Side-chain requirements of a nanobody against a Vibrio leucine-rich repeat protein

The target was a leucine-rich repeat protein from Vibrio, with the sequence: MTTHTLEVNDVKFDKETGTIVSYEADYRDIEIPSHFDNVEVRIIGRNAFCHNWITNIILPNTLQRLDYGALSMNFITHIVVPESVEFIGEYALYMEDAEIKVDILNENADVDYCAIHSPEYLDELEEEDEL

The starting binder was a nanobody, numbered sequentially rather than by an antibody scheme: QVQLQESGGGLVQAGGSLRLSCAAAGRTSSIASVGWFRQAPGKEREFVGTMRLDSGSTYYADSVKGRFIISRDNAKNTVYLQMNSLKPEDTAVYYCAAQALRPAIDLYRLYWGQGTQVTVSS

Predicted complex (target, then binder):
Amino acid sequence: MTTHTLEVNDVKFDKETGTIVSYEADYRDIEIPSHFDNVEVRIIGRNAFCHNWITNIILPNTLQRLDYGALSMNFITHIVVPESVEFIGEYALYMEDAEIKVDILNENADVDYCAIHSPEYLDELEEEDEL
Amino acid sequence: QVQLQESGGGLVQAGGSLRLSCAAAGRTSSIASVGWFRQAPGKEREFVGTMRLDSGSTYYADSVKGRFIISRDNAKNTVYLQMNSLKPEDTAVYYCAAQALRPAIDLYRLYWGQGTQVTVSS
């Protein structure tokens, strides 16, 4: 019913880099705060939220990077990537079983070619061999 | 690869109970979590609940919380959905789903069972 704002115990958080390493809770409609214990959240790390059945996630305006697979394999249908984000890695927004509308607010963000679609999918469409 | 098969569906009177099974085959050690979903005729598929297999932690939709219980038997590679105090509005095809690791790309993938019908009569 209401969006849950994450607390530090809901994640494994690396305070030296401002990285969420992994999601440790079970809420499906979540908001990532800009800080845990006065440390800015800057990076959603490799596979940090992968495979967590999430339907909605609100990203903080302190966020700089979505690393490999960061939000992959969830049920997110719409996401706003804040202007602060400069890099979106491979598979970071890949949703196998859902269409996702992605609003990237930073026109200059470095978005991996396969951030939303898998390499296998794209290769199959472009280079399929007939046997 | 992971294959899932639900069983245990059927016709039950309102107020009754039913236990569904989700049997997993194939690369079952790669499964990190299992979810239950349901779909009534003419409606979208609806979340019911999930279980993390490493911790046993469960999470339920509000509509079933307190009535449905997810449990597991690791020796049989099977997850259960115990459905109590059933209502006509629980009538649906019930699906299990599993999130299982694909090690070649270090990502998880979603696998679905074929579904089992539950009908709750008044």

All structures and effects on binding were computed rather than measured, and they may be mistaken.

In the first trial, with Ser33Tyr in place, predicted binding was far weaker than for the starting design. Ser33, in CDR1, had lain against target Trp53 and formed a hydrogen bond with it. The variant could not be placed reliably on the target, which suggested that there was too little room for a large ring here.

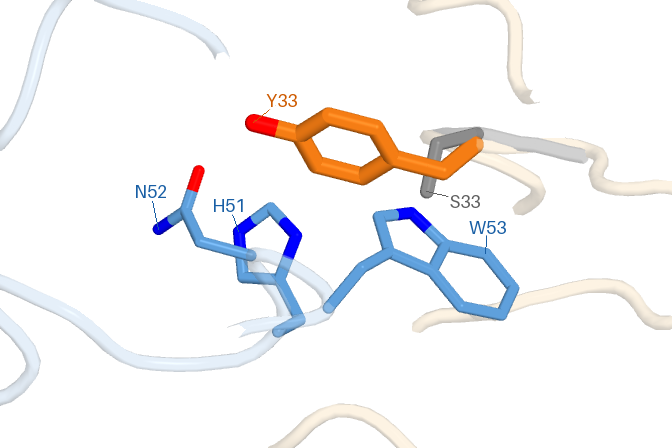
Ser33Tyr is laid onto the earlier design's pose near target His51, Asn52 and Trp53, with the old side chain gray, the new one orange and the target's residues blue. These views use one predicted model apiece and draw its polar contacts as dashes; the text goes by what most predictions agree on, which may be fewer bonds.

Judged against the starting design, Asp106Phe conferred greatly diminished predicted binding. Asp106, in CDR3, had formed a salt bridge with target Arg46 and hydrogen bonds to target Asn47 through both backbone and side chain. A phenyl ring offers neither charge nor hydrogen-bonding groups, which may explain why no dependable complex emerged.

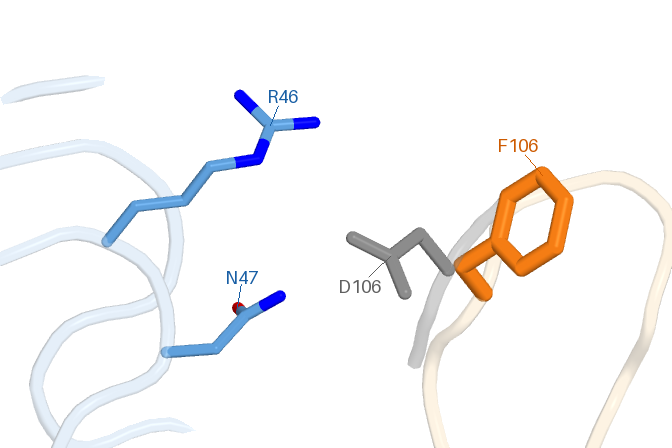
Asp106Phe is shown with target Arg46 and Asn47.

As a result of Leu110Thr, much of the computed affinity was lost. This CDR3 leucine had rested against target Trp53, Phe75 and Asp97. The variant's binding mode was uncertain, but the shorter, more polar threonine probably covered the aromatic rings poorly.

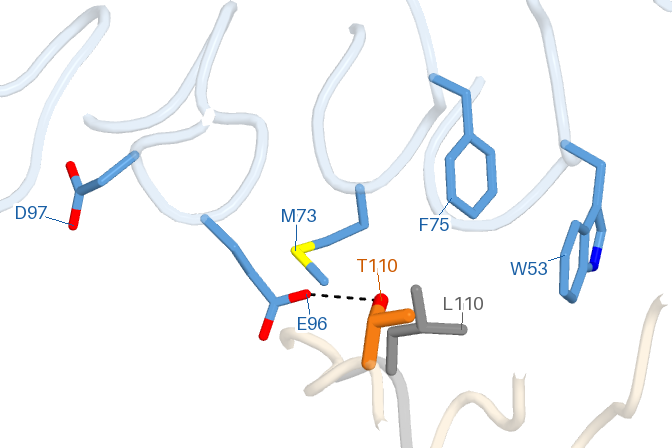
Leu110Thr is shown with target Trp53, Phe75 and Asp97.

Predicted binding, given Leu107Tyr, dropped steeply. Leu107, also in CDR3, had nestled against target Tyr68 and Tyr91. Aromatic neighbours might seem to invite another ring, yet no convincing arrangement was found, perhaps because tyrosine is longer and more rigid than leucine.

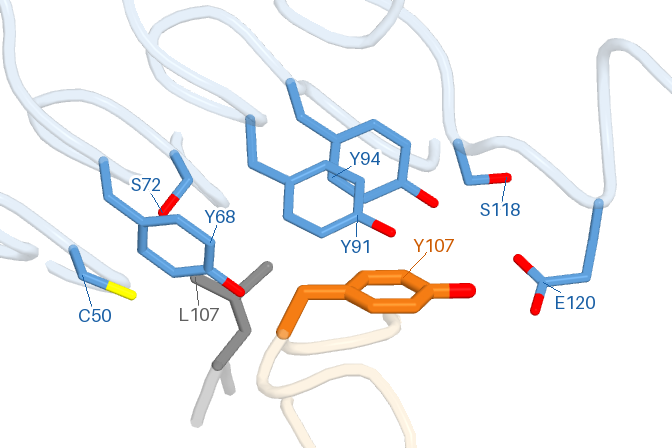
Leu107Tyr is shown among target Tyr68, Tyr91 and Tyr94.

In the Leu107Trp variant, modelled recognition of the target was far poorer than in the starting design. Again, no well-defined complex replaced the one in which leucine met target Tyr68 and Tyr91. Together with the previous trial, this implied that shape mattered more here than added hydrophobic surface.

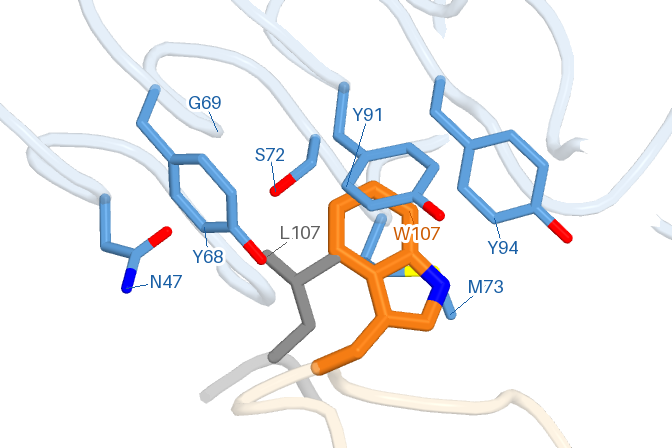
Leu107Trp is shown with target Tyr68, Met73 and Tyr91.

The sequence containing Ser57His was predicted to bind more tightly, and it became the best design so far. Both serine and histidine at this CDR2 position formed a hydrogen bond with target Asp26. The imidazole may have reached the carboxylate with better geometry, although the contacts alone did not explain the gain.

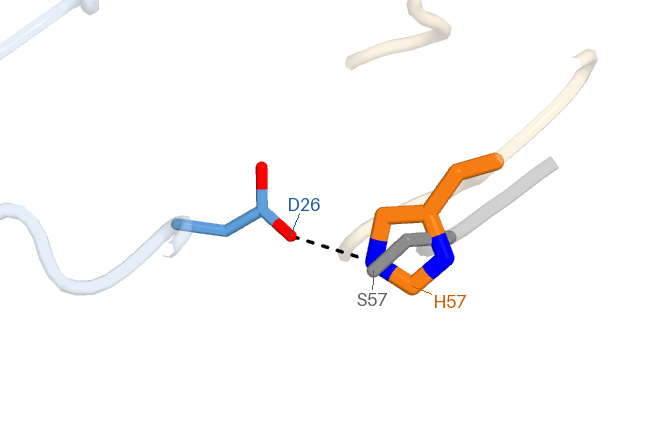
Ser57His is shown beside target Asp26.

With Arg109Tyr in place, computed binding was weaker than for the best design so far. In that design, Arg109 of CDR3 lay along target Met73 and Glu96 and formed salt bridges with Glu96, Asp123 and Glu126. Tyrosine still met Met73 and Glu96 and added target Tyr94, while binder Gln99 gained a hydrogen bond to target Trp53. These additions apparently could not replace a positive charge among acidic residues, and arginine was retained.

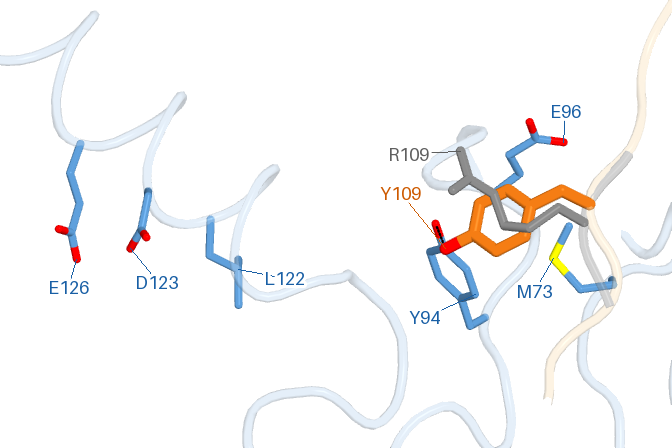
Arg109Tyr is shown with target Met73, Tyr94, Glu96, Asp123 and Glu126.

Judged against the best design so far, Asp106Leu greatly diminished predicted binding and left the binder without a credible placement. Leucine is branched like aspartate, but its side chain cannot pair with target Arg46 or accept a hydrogen bond from Asn47. The similar results for leucine and phenylalanine pointed to lost polar chemistry more than to aromatic bulk.

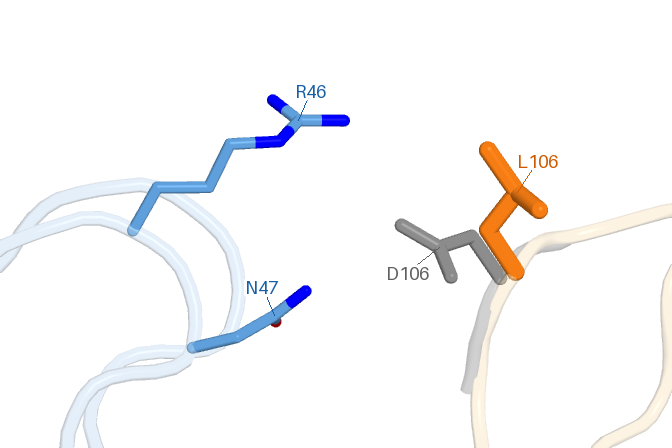
Asp106Leu is shown with target Arg46 and Asn47.

As a result of Tyr108Val, a large share of the expected affinity was lost. The ring of this CDR3 tyrosine had leaned on target Cys50 and His51. Valine was presumably too short to do the same, though the modelled complex was too uncertain to confirm it.

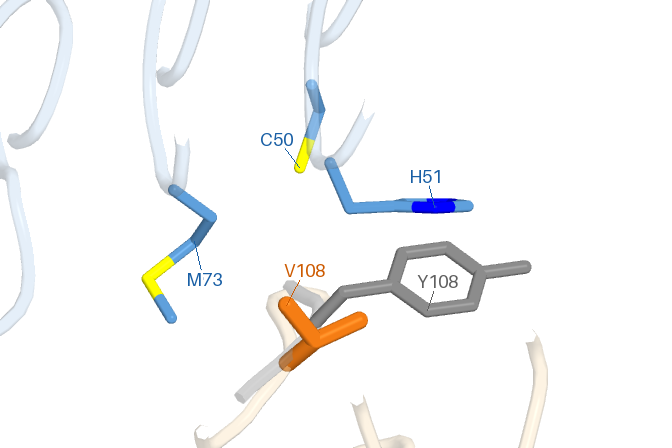
Tyr108Val is shown with target Cys50, His51 and Met73.

Predicted binding, given Gln99Met, stayed about level, and the mutation was not kept. Gln99, in CDR3, had contacted target His51 and Trp53 and formed a hydrogen bond to the backbone of target Met73. Methionine preserved the ring contacts without that bond, so its greater hydrophobicity may have offset the loss.

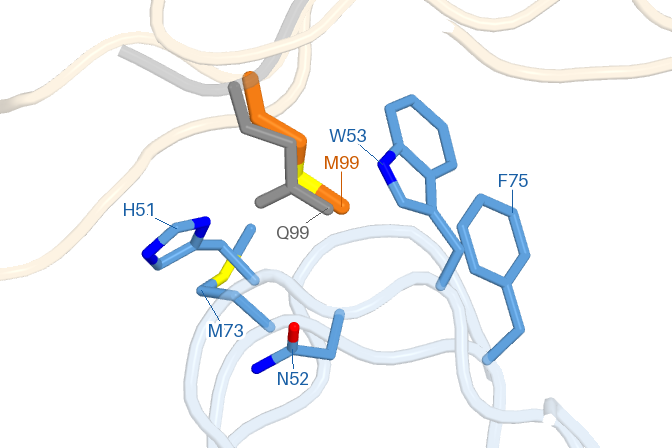
Gln99Met is shown with target His51, Trp53 and Met73.

In the Gln99Tyr variant, modelled recognition was greatly improved over the best design so far. Tyrosine kept the contacts with target His51 and Trp53 and the hydrogen bond to the Met73 backbone, and it also lay against Met73. It seemed to combine a broad nonpolar face with a polar tip, outweighing the loss of contact between binder Tyr108 and target Cys50. The mutation was carried forward alongside Ser57His.

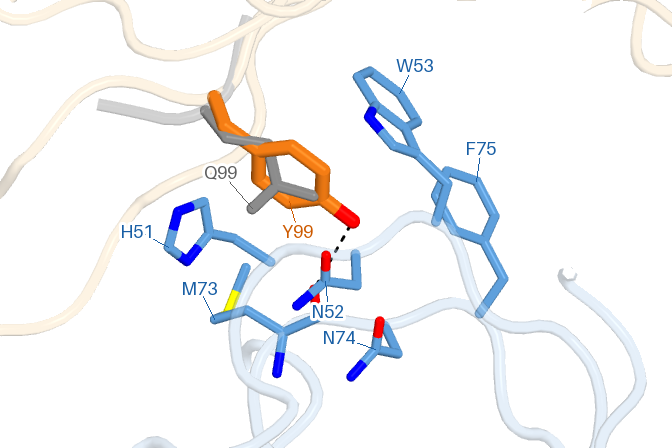
Gln99Tyr is shown with target His51, Trp53, Met73 and Phe75.

The sequence containing Ser33Ala was predicted to bind with essentially unchanged tightness, and serine stayed. Alanine gave up the hydrogen bond to target Trp53 and only grazed that residue. Elsewhere, binder Thr50 gained a hydrogen bond to Trp53, binder Gln1 engaged target Glu130, and binder Leu107 lost contact with target Tyr68. The serine hydroxyl thus appeared dispensable when the replacement was small, possibly because Thr50 compensated.

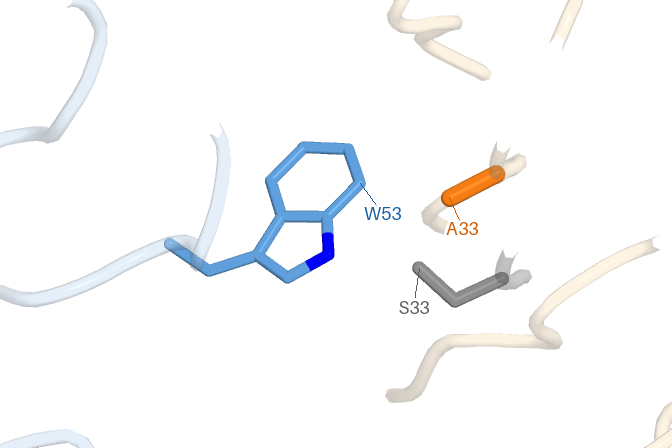
Ser33Ala is shown beside target Trp53.

With Leu110Glu in place, predicted binding was far weaker than for the best design so far, and no reliable complex was obtained. Leucine had been seated against target Trp53 and Phe75. Glutamate would bring a charge to those rings and close to target Asp97, so this trial, like the threonine one, suggested a need for a substantial nonpolar side chain.

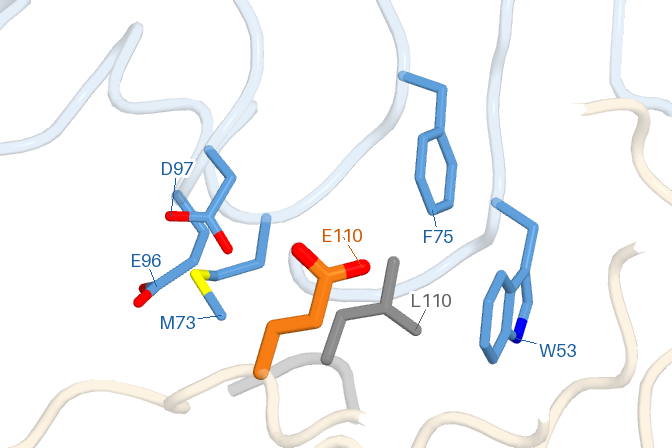
Leu110Glu is shown with target Trp53, Phe75, Glu96 and Asp97.

Judged against the best design so far, Leu107Pro conferred much poorer computed binding. Leucine had touched target Tyr68, Tyr91 and Tyr94, whereas proline met Cys50 and Ser72 instead. The neighbouring binder Asp106 also lost its hydrogen bonds to target Asn47. Proline restricts the backbone and probably reshaped this stretch of CDR3, spreading the damage beyond its own position.

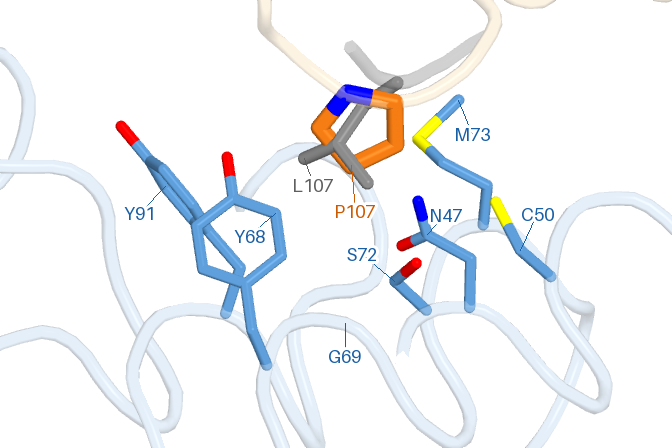
Leu107Pro is shown with target Asn47, Cys50, Tyr68, Ser72 and Tyr91.

As a result of Tyr99Phe, some predicted affinity was lost, and tyrosine remained. Phenylalanine still contacted target His51, Trp53 and Met73 and added Phe75, while binder Tyr108 regained target Cys50. The hydrogen bond to the Met73 backbone, however, disappeared. Because the residues differ only by a hydroxyl, this trial supported a contribution from that bond which extra nonpolar contact did not replace.

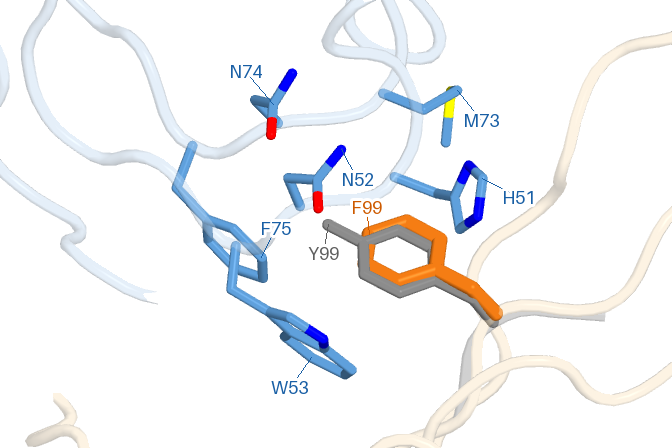
Tyr99Phe is shown with target His51, Trp53, Met73 and Phe75.

Predicted binding, given Arg102Ile, rose, and this variant became the best design so far. Arg102, in CDR3, had merely brushed target Tyr94, whereas isoleucine settled against Glu126 in a helical part of the target. Further contacts formed in that region, with binder Pro103, Ile105 and Arg109 meeting target Asp129, Leu125 and Leu122, respectively, although binder Phe37 parted from target Phe75. The compact side chain may have let loop and helix approach more closely, even at the cost of a positive charge near an acidic surface.

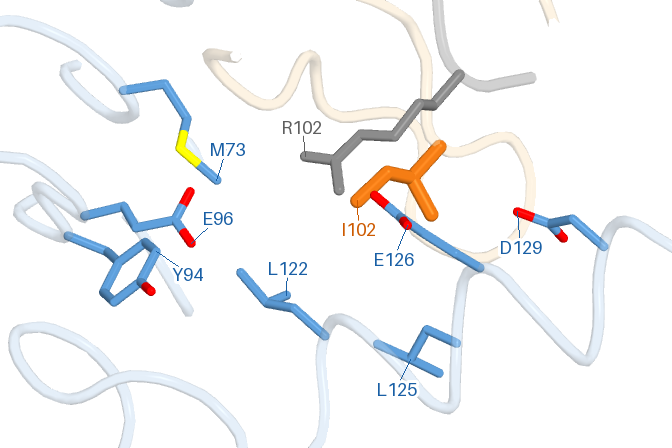
Arg102Ile is shown with target Tyr94, Leu122, Leu125, Glu126 and Asp129.

In the Ala97Gly variant, modelled recognition was about equal to that of the best design so far, and alanine was kept. Its methyl group, at the base of CDR3, had touched target Trp53, which glycine scarcely reached. Either that contact contributed little, or a new one between binder Phe37 and target Arg28 made up for it.

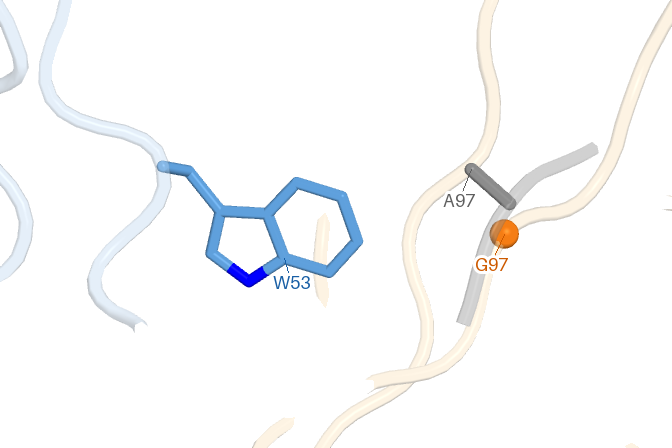
Ala97Gly is shown beside target Trp53.

The sequence containing Arg52Tyr was predicted to bind far more loosely and was discarded. Arg52, in CDR2, had formed a salt bridge with target Asp26 and a hydrogen bond to the backbone of target Ala25. Tyrosine made neither, and simply rested against Asp26 and Trp53. Binder Ser33, Phe37 and Tyr59 gained packing with target Trp53, Phe75 and Arg28, respectively, but this appeared to be a poor exchange for the polar interactions.

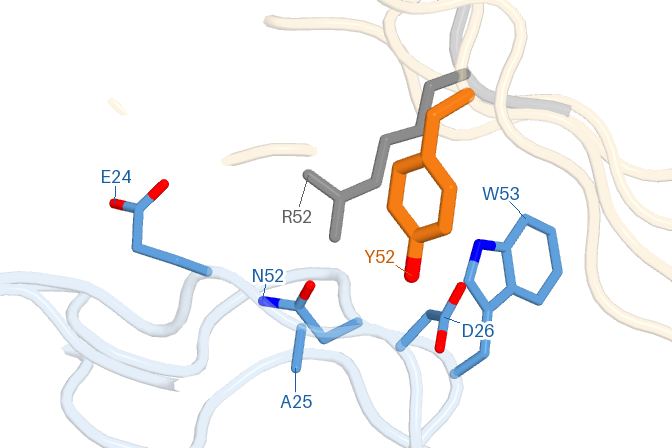
Arg52Tyr is shown with target Ala25, Asp26 and Trp53.

The best design overall carried Ser57His, Gln99Tyr and Arg102Ile, and it was predicted to bind far better than the starting design, with a confidently modelled interface. Its sequence was: QVQLQESGGGLVQAGGSLRLSCAAAGRTSSIASVGWFRQAPGKEREFVGTMRLDSGHTYYADSVKGRFIISRDNAKNTVYLQMNSLKPEDTAVYYCAAYALIPAIDLYRLYWGQGTQVTVSS

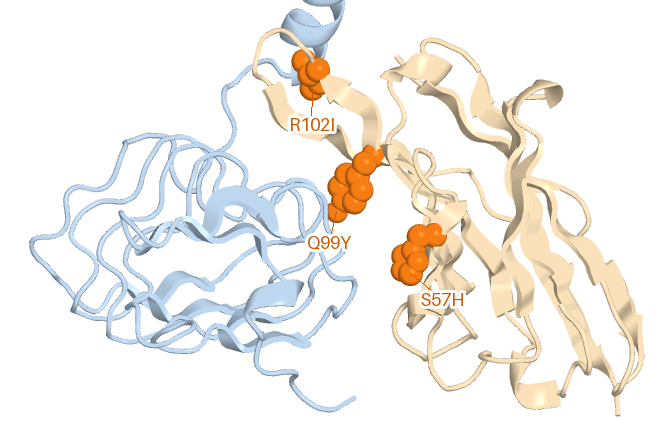
The whole final complex is shown with the target pale blue, the binder pale orange and the side chains that differ from the start as orange spheres.

Taken together, the predictions favored an interface carried mainly by CDR3, with nonpolar cover for the target loop residues His51, Trp53, Met73 and Phe75. Binder position 99 did best with tyrosine, whose ring and hydroxyl both made contacts, while position 110 favored leucine and position 108 tyrosine. Leucine at binder position 107 suited target Tyr68 and Tyr91, and isoleucine at 102 suited the helical surface around target Glu126.

Around these contacts, the predictions favored complementary polar groups: binder Arg52 and His57 facing target Asp26, binder Asp106 facing target Arg46 and Asn47, and binder Arg109 facing target Glu96, Asp123 and Glu126. They tolerated serine or alanine at binder position 33, and alanine or glycine at 97. They argued against large rings at 33 or 107, proline at 107, a short side chain at 108, polar or acidic residues at 110, and trading the salt bridges at 52, 106 or 109 for nonpolar contact.